# Nanobody mutations against a Yersinia nickase/helicase domain

A helical histidine lay at the heart of the site studied on the conjugal transfer nickase/helicase domain-containing protein of Yersinia alsatica. All structures and binding effects described here were computed, not measured.

Target sequence, possibly a single domain: MKRDRHYQQDNGNRKIYVSAEKSRTPITDGIGEHFWQWLLDGCHSGSLAMNTPESRIHFIAGFIFLHSPGIFYQYKSENPSKTIEKPILQKAFERLGRHRRDKGTLYCCYLYKEKAGEGQFKKMSGYLIVTTKLFNHGAIPQDNPLLVIKPNTMI

Starting nanobody: QVQLVESGGGLVQAGGSLRLSCTASGRSLSNYRMAWFRQAPGKEREFLATVYWSTGYTYYMDSVKGRFTISRDKGKNTVYLQMDSLKPEDTAVYYCTAAAVDDLNKKYWGQGTQVTVSS

Here is the predicted structure of the unmutated complex.
Amino acid sequence: MKRDRHYQQDNGNRKIYVSAEKSRTPITDGIGEHFWQWLLDGCHSGSLAMNTPESRIHFIAGFIFLHSPGIFYQYKSENPSKTIEKPILQKAFERLGRHRRDKGTLYCCYLYKEKAGEGQFKKMSGYLIVTTKLFNHGAIPQDNPLLVIKPNTMI
Amino acid sequence: QVQLVESGGGLVQAGGSLRLSCTASGRSLSNYRMAWFRQAPGKEREFLATVYWSTGYTYYMDSVKGRFTISRDKGKNTVYLQMDSLKPEDTAVYYCTAAAVDDLNKKYWGQGTQVTVSS
């Protein structure tokens, strides 16, 4: 039984947050961990906009949708002392293994202007993260009612 | 609307402690998260910590973990910031904020309370 190897993936779910407020030194662990910490800080401070037409972060159906490449460029602009190229940053994030892995690494969402399923929309590509990886149960923000996840369509 | 009034600021020696209070009024906080920010002269406003009202869940910036504690008292509609091991660089105006969980981008701000840490 290969249960140990595949089951250890649970460690990837909560590694940083199991240390609780007594954090493992996440800022010094590498650029991927720094990006993750930046998401956490921004989500809980409100400095990262969420659920607006301009946001790179949206909530839907128990997931957080992170718009790619927009979220990585936002990180770079807010952390200019981190002189890292976007593809390296994006790969470092993916190596954390905290996003949902289905066929492919990117999901497609439509963000409608006025009503889900009708009229004008923007196509967005990005990652789905189970919301509890960034928010405690009971503290989860409301869904973006204008966002619709599309099956297996690359943008 | 939510009105927020901070208190408890003042002058304190380095290494000392201070507890800030923020009393909320105007509506139920049941779907709110409460936070503390600070702004030192000539610097941008800095997020410190958040507590979610209904669950008590807390989140801290690394810069204050272990020194600052956010808490709330539902009976008094009050959020606290306990600040220990204070340093001169903690000198700032401290602001309490409230944001509804269902309106993620709108914050209510208090007027601020001055904390000055002398060396």
């Amino acid at each position: 039984m290969k249960r140990d190897r595949h089951y250890q993936q649970d460690n990837g779910n909560r590694k940083i947050y199991v240390s609780a407020e007594k954090s493992r030194t996440p800022i010094t662990d590498g650029i991927g961990e720094h990006f993750w910490q930046w998401l956490l800080d921004g989500c809980h401070s409100g400095s990262l906009a969420m659920n607006t037409p301009e946001s790179r972060i949206h909530f839907i159906a128990g997931f957080i949708f992170l718009h790619s490449p927009g979220i990585f460029y936002q990180y770079k602009s807010e952390n200019p002392s981190k002189t890292i190229e976007k593809p390296i940053l994006q790969k470092a994030f993916e190596r954390l293994g905290r996003h949902r892995r289905d066929k492919g690494t990117l999901y497609c969402c439509y963000l409608y202007k006025e009503k889900a399923g009708e009229g004008q929309f923007k196509k967005m590509s990005g990652y789905l993260i189970v919301t509890t990886k960034l928010f405690n149960h009971g503290a989860i923000p409301q869904d973006n009612p204008l966002l619709v996840i599309k099956p297996n369509t690359m943008i | 609307q939510v009105q927020l009034v901070e208190s408890g600021g003042g002058l304190v020696q380095a290494g000392g402690s201070l507890r800030l209070s923020c009393t909320a009024s105007g509506r139920s906080l049941s779907n709110y998260r409460m936070a503390w920010f600070r702004q030192a002269p000539g610097k941008e406003r800095e997020f410190l910590a958040t507590v979610y009202w209904s669950t008590g869940y807390t989140y801290y910036m690394d810069s204050v973990k272990g020194r600052f504690t956010i808490s709330r008292d539902k009976g008094k509609n009050t959020v606290y910031l306990q600040m220990d091991s204070l340093k001169p660089e903690d000198t700032a105006v401290y602001y309490c904020t409230a944001a509804a969980v269902d309106d993620l981008n709108k914050k209510y701000w208090g007027q601020g309370t001055q904390v000055t840490v002398s060396s």

Numbering is sequential along each chain, not by an antibody scheme. The histidine, target H44, met nanobody CDR2 residues T50, Y52 and Y59, while R33 in CDR1 hydrogen-bonded to the neighbouring target backbone. CDR3 reached the loops around target M50 and P141. Each design was built from and compared with the best so far, called the working design.

## R33→F/Y59→I

R33→F/Y59→I was predicted to bind far worse. R33 had hydrogen-bonded to the target's C43 backbone, and Y59 had bonded to target Q37 and D41 while resting against L40, D41 and H44. Neither replacement side chain could form such bonds, and the complex could not be modelled reliably. Either mutation may have been responsible.

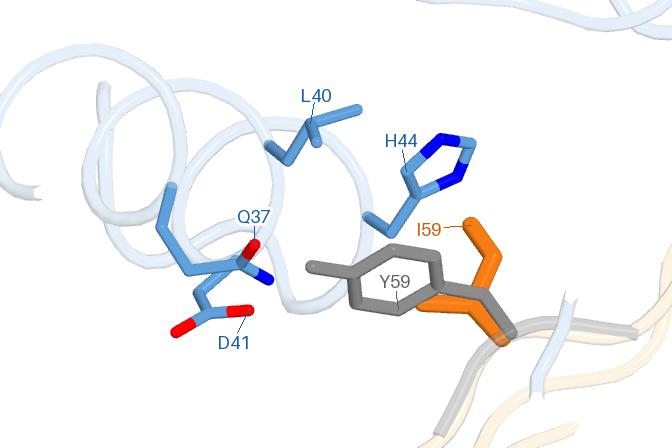
Y59→I on the earlier design's pose near target Q37, L40, D41 and H44, with the old side chain gray, the new one orange and target residues blue. In every panel, a dashed line is a polar contact in that particular model; a bond that most other predictions lack is treated as absent in the text.

## Y52→L

Alone, Y52→L in CDR2 made predicted binding far worse. The tyrosine had hydrogen-bonded to target H44 and lain against both H44 and A139. Leucine yielded no dependable pose, suggesting that a hydrophobic side chain could not substitute for the ring and its hydroxyl.

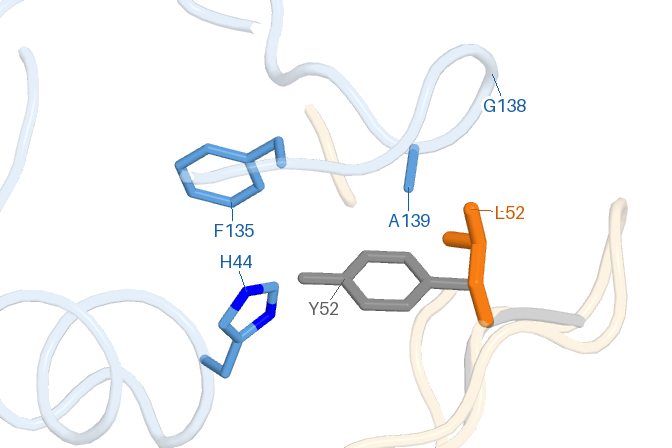
Y52→L on the earlier design's pose near target H44, F135, G138 and A139.

## D102→N

With D102→N in CDR3, the nanobody was predicted to bind better. Aspartate had only grazed target Q142, whereas asparagine settled against it, and nanobody R33 gained a bond to the target's H44 backbone. A neutral amide probably suited the glutamine better than a negative charge did. This became the working design.

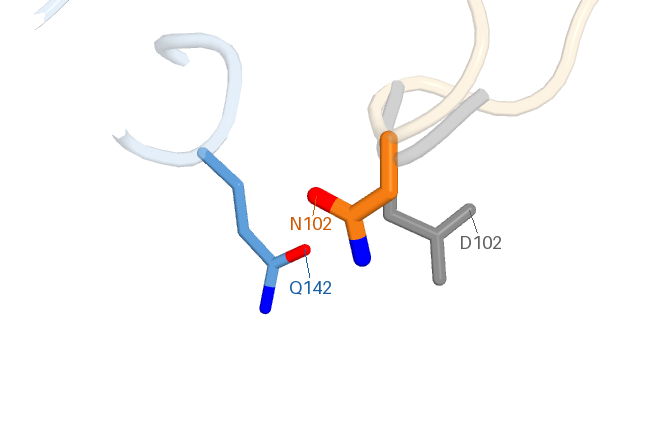
D102→N beside target Q142.

## Y57→I/L104→F

Predicted binding was worse after Y57→I/L104→F. Position 57 in CDR2 moved from target N136 to G138, and position 104 in CDR3 left M50 and P141 for T52. The nanobody shifted, gaining some contacts but losing the backbone bonds from its R33 to H44 and its N105 to M50. The altered shapes may have fitted the original seating poorly, and both were dropped.

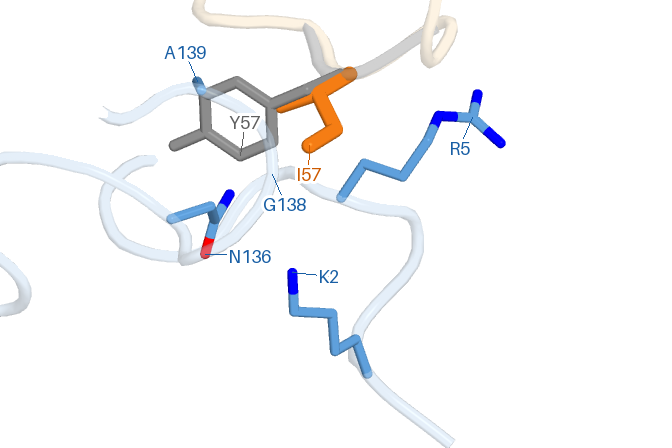
Y57→I near target N136, G138 and A139, with the old binder laid onto the new pose.

## L104→I/N105→L

The CDR3 pair L104→I/N105→L was also predicted to bind worse. Leucine 104 had rested on target M50 and P141, but isoleucine only brushed M50 and T52. Position 105 gave up its contact with A49 and its bond to the M50 backbone. CDR3 seemed to have loosened its hold on this loop, and neither mutation was kept.

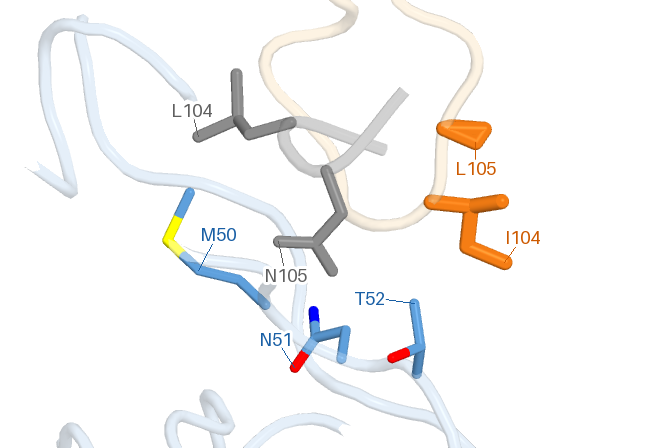
L104→I/N105→L near target M50, N51 and T52, with the old binder laid onto the new pose.

## Y52→F/L104→I

Y52→F/L104→I gave worse predicted binding and was set aside. Without the hydroxyl, F52 retained target A139 but lost H44, while I104 retained M50 but lost P141. Nanobody Y57 picked up a bond to H44, but T50 and N105 lost their bonds to the target backbone. The missing hydroxyl was a plausible cause, although I104 could have contributed.

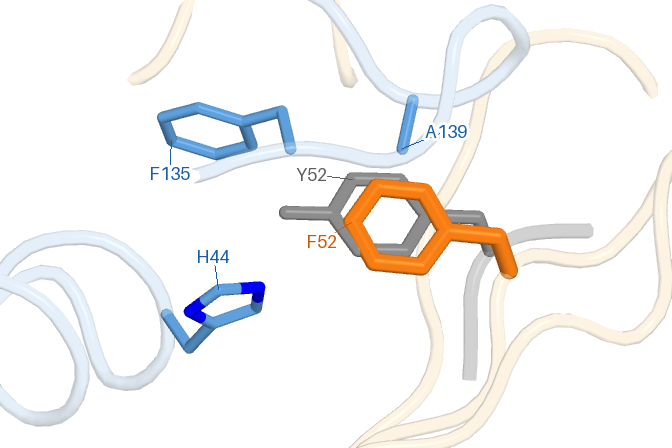
Y52→F near target H44, F135 and A139.

## T55→S/V101→K/L104→P

The triple mutant T55→S/V101→K/L104→P was predicted to bind better and became the working design. In CDR2, serine preserved threonine's contact with target G138. In CDR3, valine had skimmed A139, I140 and P141, whereas the longer lysine hydrogen-bonded to the G138 backbone. Proline kept M50 but not P141, and nanobody R33 lost its H44 bond. Lysine's reach or proline's rigidity may have helped, but neither was tested alone.

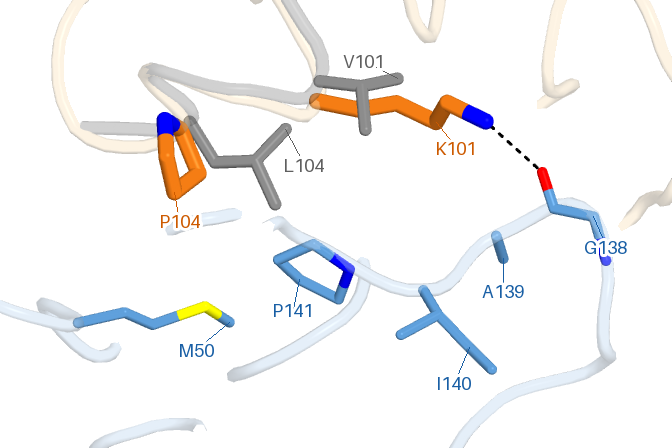
V101→K/L104→P near target M50, G138, A139, I140 and P141.

## Y57→S/P104→N/N105→Y

Y57→S/P104→N/N105→Y left predicted binding about the same. Serine replaced tyrosine's packing against target N136 and A139 with a hydrogen bond to N136. N104 traded M50 for contact with A49 and bonds to the G46 and L48 backbone, while Y105 moved from A49 and M50 to T52. Gains and losses apparently balanced, so the working design stood.

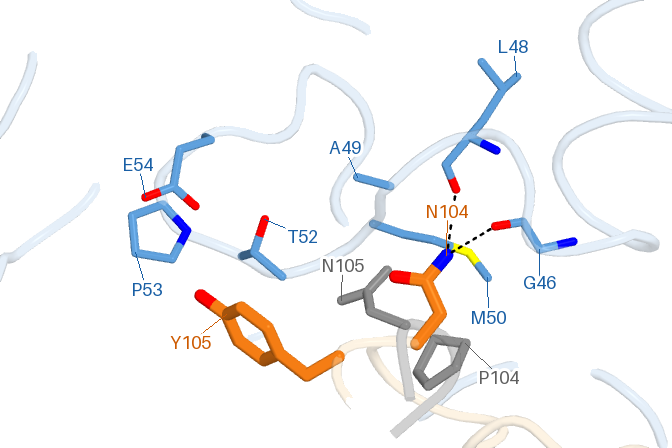
P104→N/N105→Y near target G46, L48, A49, M50, T52, P53 and E54.

## R33→L/S55→H/Y57→F

Far worse binding was predicted for R33→L/S55→H/Y57→F. Leucine lost arginine's bond to the target's C43 backbone and made only glancing contact there. H55 added a G138 backbone bond and F57 extended its contacts to G138, but the pose shifted and nanobody P104 left target M50. As with F33, losing a hydrogen-bond donor was a likely but unisolated cause. The set was discarded.

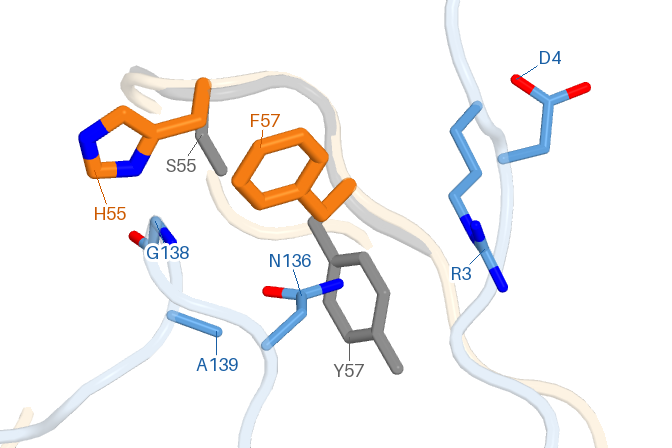
S55→H/Y57→F near target N136, G138 and A139, with the old binder laid onto the new pose.

## R33→K/A100→N

R33→K/A100→N was predicted to bind better, and both mutations entered the working design. Arginine had bonded to the target's C43 backbone, and lysine reached that of H44 as well. Carbonyls near a helix end often welcome a positive donor, which may explain the fit. Nanobody K101 also gained a bond to the I140 backbone. Position 100 in CDR3 had no consistent target contact before or after, leaving its contribution unknown.

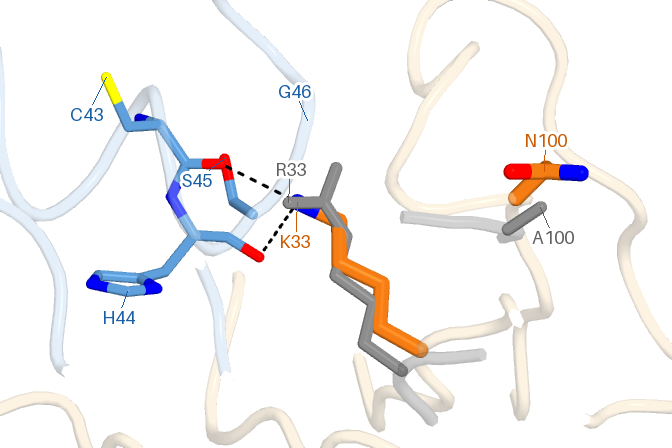
R33→K/A100→N near target C43, H44, S45 and G46.

## Y57→S/A99→I/K107→R

Predicted binding hardly changed with Y57→S/A99→I/K107→R, which was not adopted. S57 again traded packing for a bond to target N136. In CDR3, position 99 went from no stable contact to grazing S45, and position 107 switched its backbone bond from S45 to G46. Nanobody S55 and N105 lost bonds to G138 and M50, respectively, perhaps offsetting any gains.

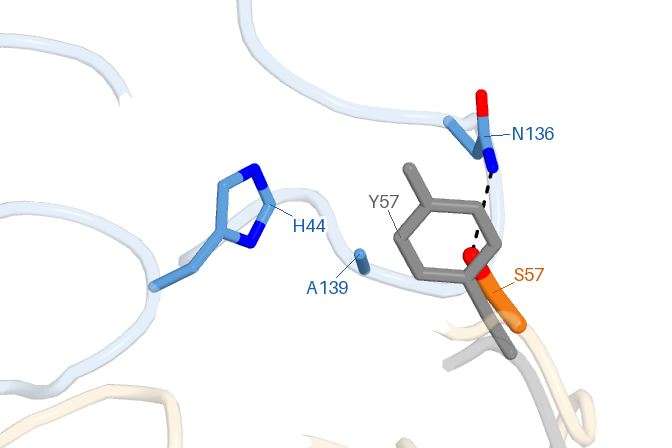
Y57→S near target H44, N136 and A139.

## N105→L

On its own, N105→L was predicted to bind about as well, and N105 stayed. Leucine gave up the bond to the target's M50 backbone but kept A49 and added S47, while nanobody P104 and K107 gained contacts with G46. Packing apparently compensated. This cast suspicion on I104 in the earlier L104→I/N105→L pair, although the surrounding sequence had since changed.

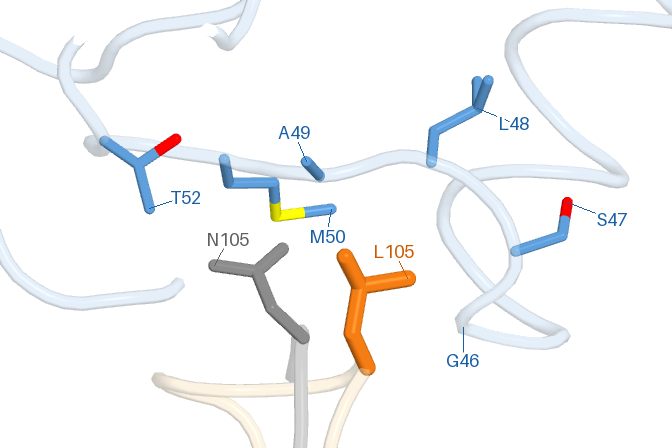
N105→L beside the target loop from G46 to M50, and T52.

## Y52→W/Y57→F/N105→S

The Y52→W/Y57→F/N105→S design was predicted to bind far worse and was dropped. Tryptophan lay against target A139, I140 and P141 but abandoned H44, as did nanobody T50. F57 kept tyrosine's contacts, while S105 lost A49 and M50. Tryptophan was not tested alone, but the result fitted the other position 52 variants, none of which showed the H44 bond.

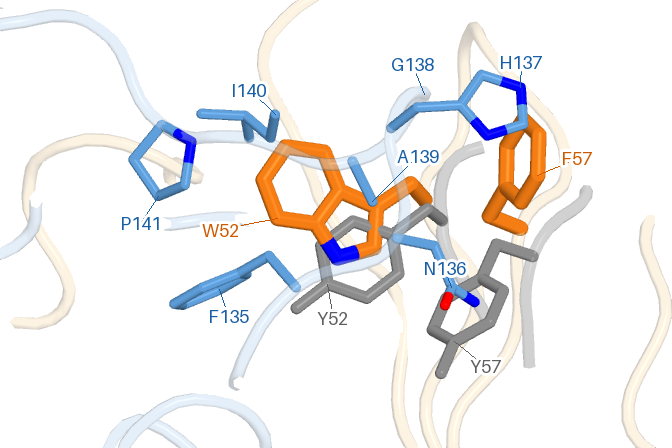
Y52→W/Y57→F beside the target stretch from F135 to P141.

## K107→R

K107→R made little difference to predicted binding. Both residues hydrogen-bonded to the target's S45 backbone, suggesting that either long, positive donor could serve. Lysine was retained.

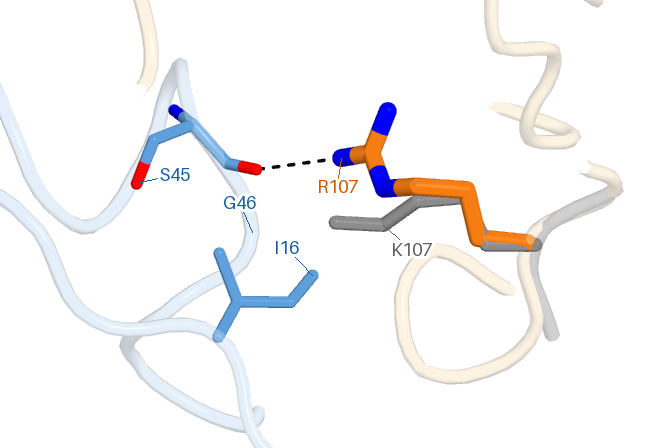
K107→R near target I16, S45 and G46, with the old binder laid onto the new pose.

## S55→A

With S55→A, predicted binding was essentially unchanged, and serine stayed. Alanine lost the hydrogen bond to the target's G138 backbone but still nestled against that glycine, while nanobody K101 gained contact with A139. The hydroxyl therefore appeared dispensable.

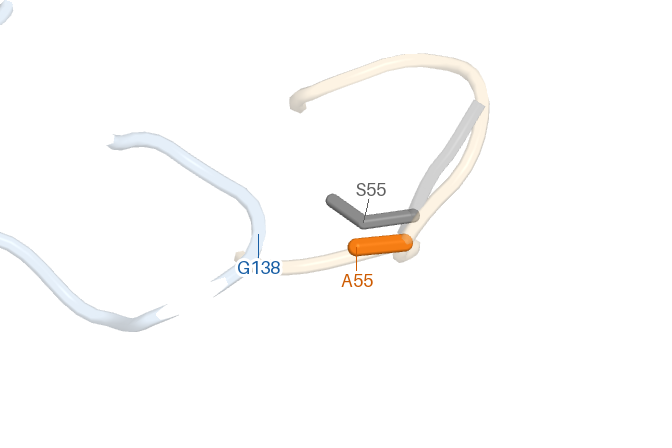
S55→A beside target G138.

## The final design and what the target favors

The best design carried R33→K/T55→S/A100→N/V101→K/D102→N/L104→P. It was predicted to bind far better than the starting nanobody, with a confidently modelled interface.

Final sequence: QVQLVESGGGLVQAGGSLRLSCTASGRSLSNYKMAWFRQAPGKEREFLATVYWSSGYTYYMDSVKGRFTISRDKGKNTVYLQMDSLKPEDTAVYYCTAANKNDPNKKYWGQGTQVTVSS

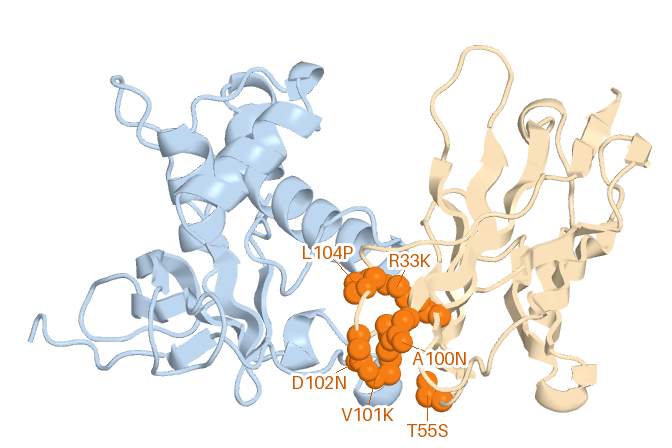
The final complex, with the target pale blue, the binder pale orange and side chains differing from the start as orange spheres.

The predictions favored surrounding target H44 with hydrogen-bonding partners: tyrosine at nanobody position 52 for its side chain, and T50 and a positive donor at 33, lysine in the best design, for the nearby backbone. Y59 covered target Q37, L40 and D41, though it was never changed alone.

In CDR3, the models favored asparagine over aspartate at 102 against target Q142, and accepted lysine or arginine at 107 beside S45. K101 at the I140 backbone and P104 against M50 were supported only in combination. Position 55 tolerated small residues against G138, position 105 accepted asparagine or leucine, and serine appeared tolerable at 57.

The predictions argued most clearly against replacing Y52. Hydrophobic residues at 33 or 57, and isoleucine or phenylalanine at 104, also appeared only in designs predicted to bind worse, though always alongside other mutations.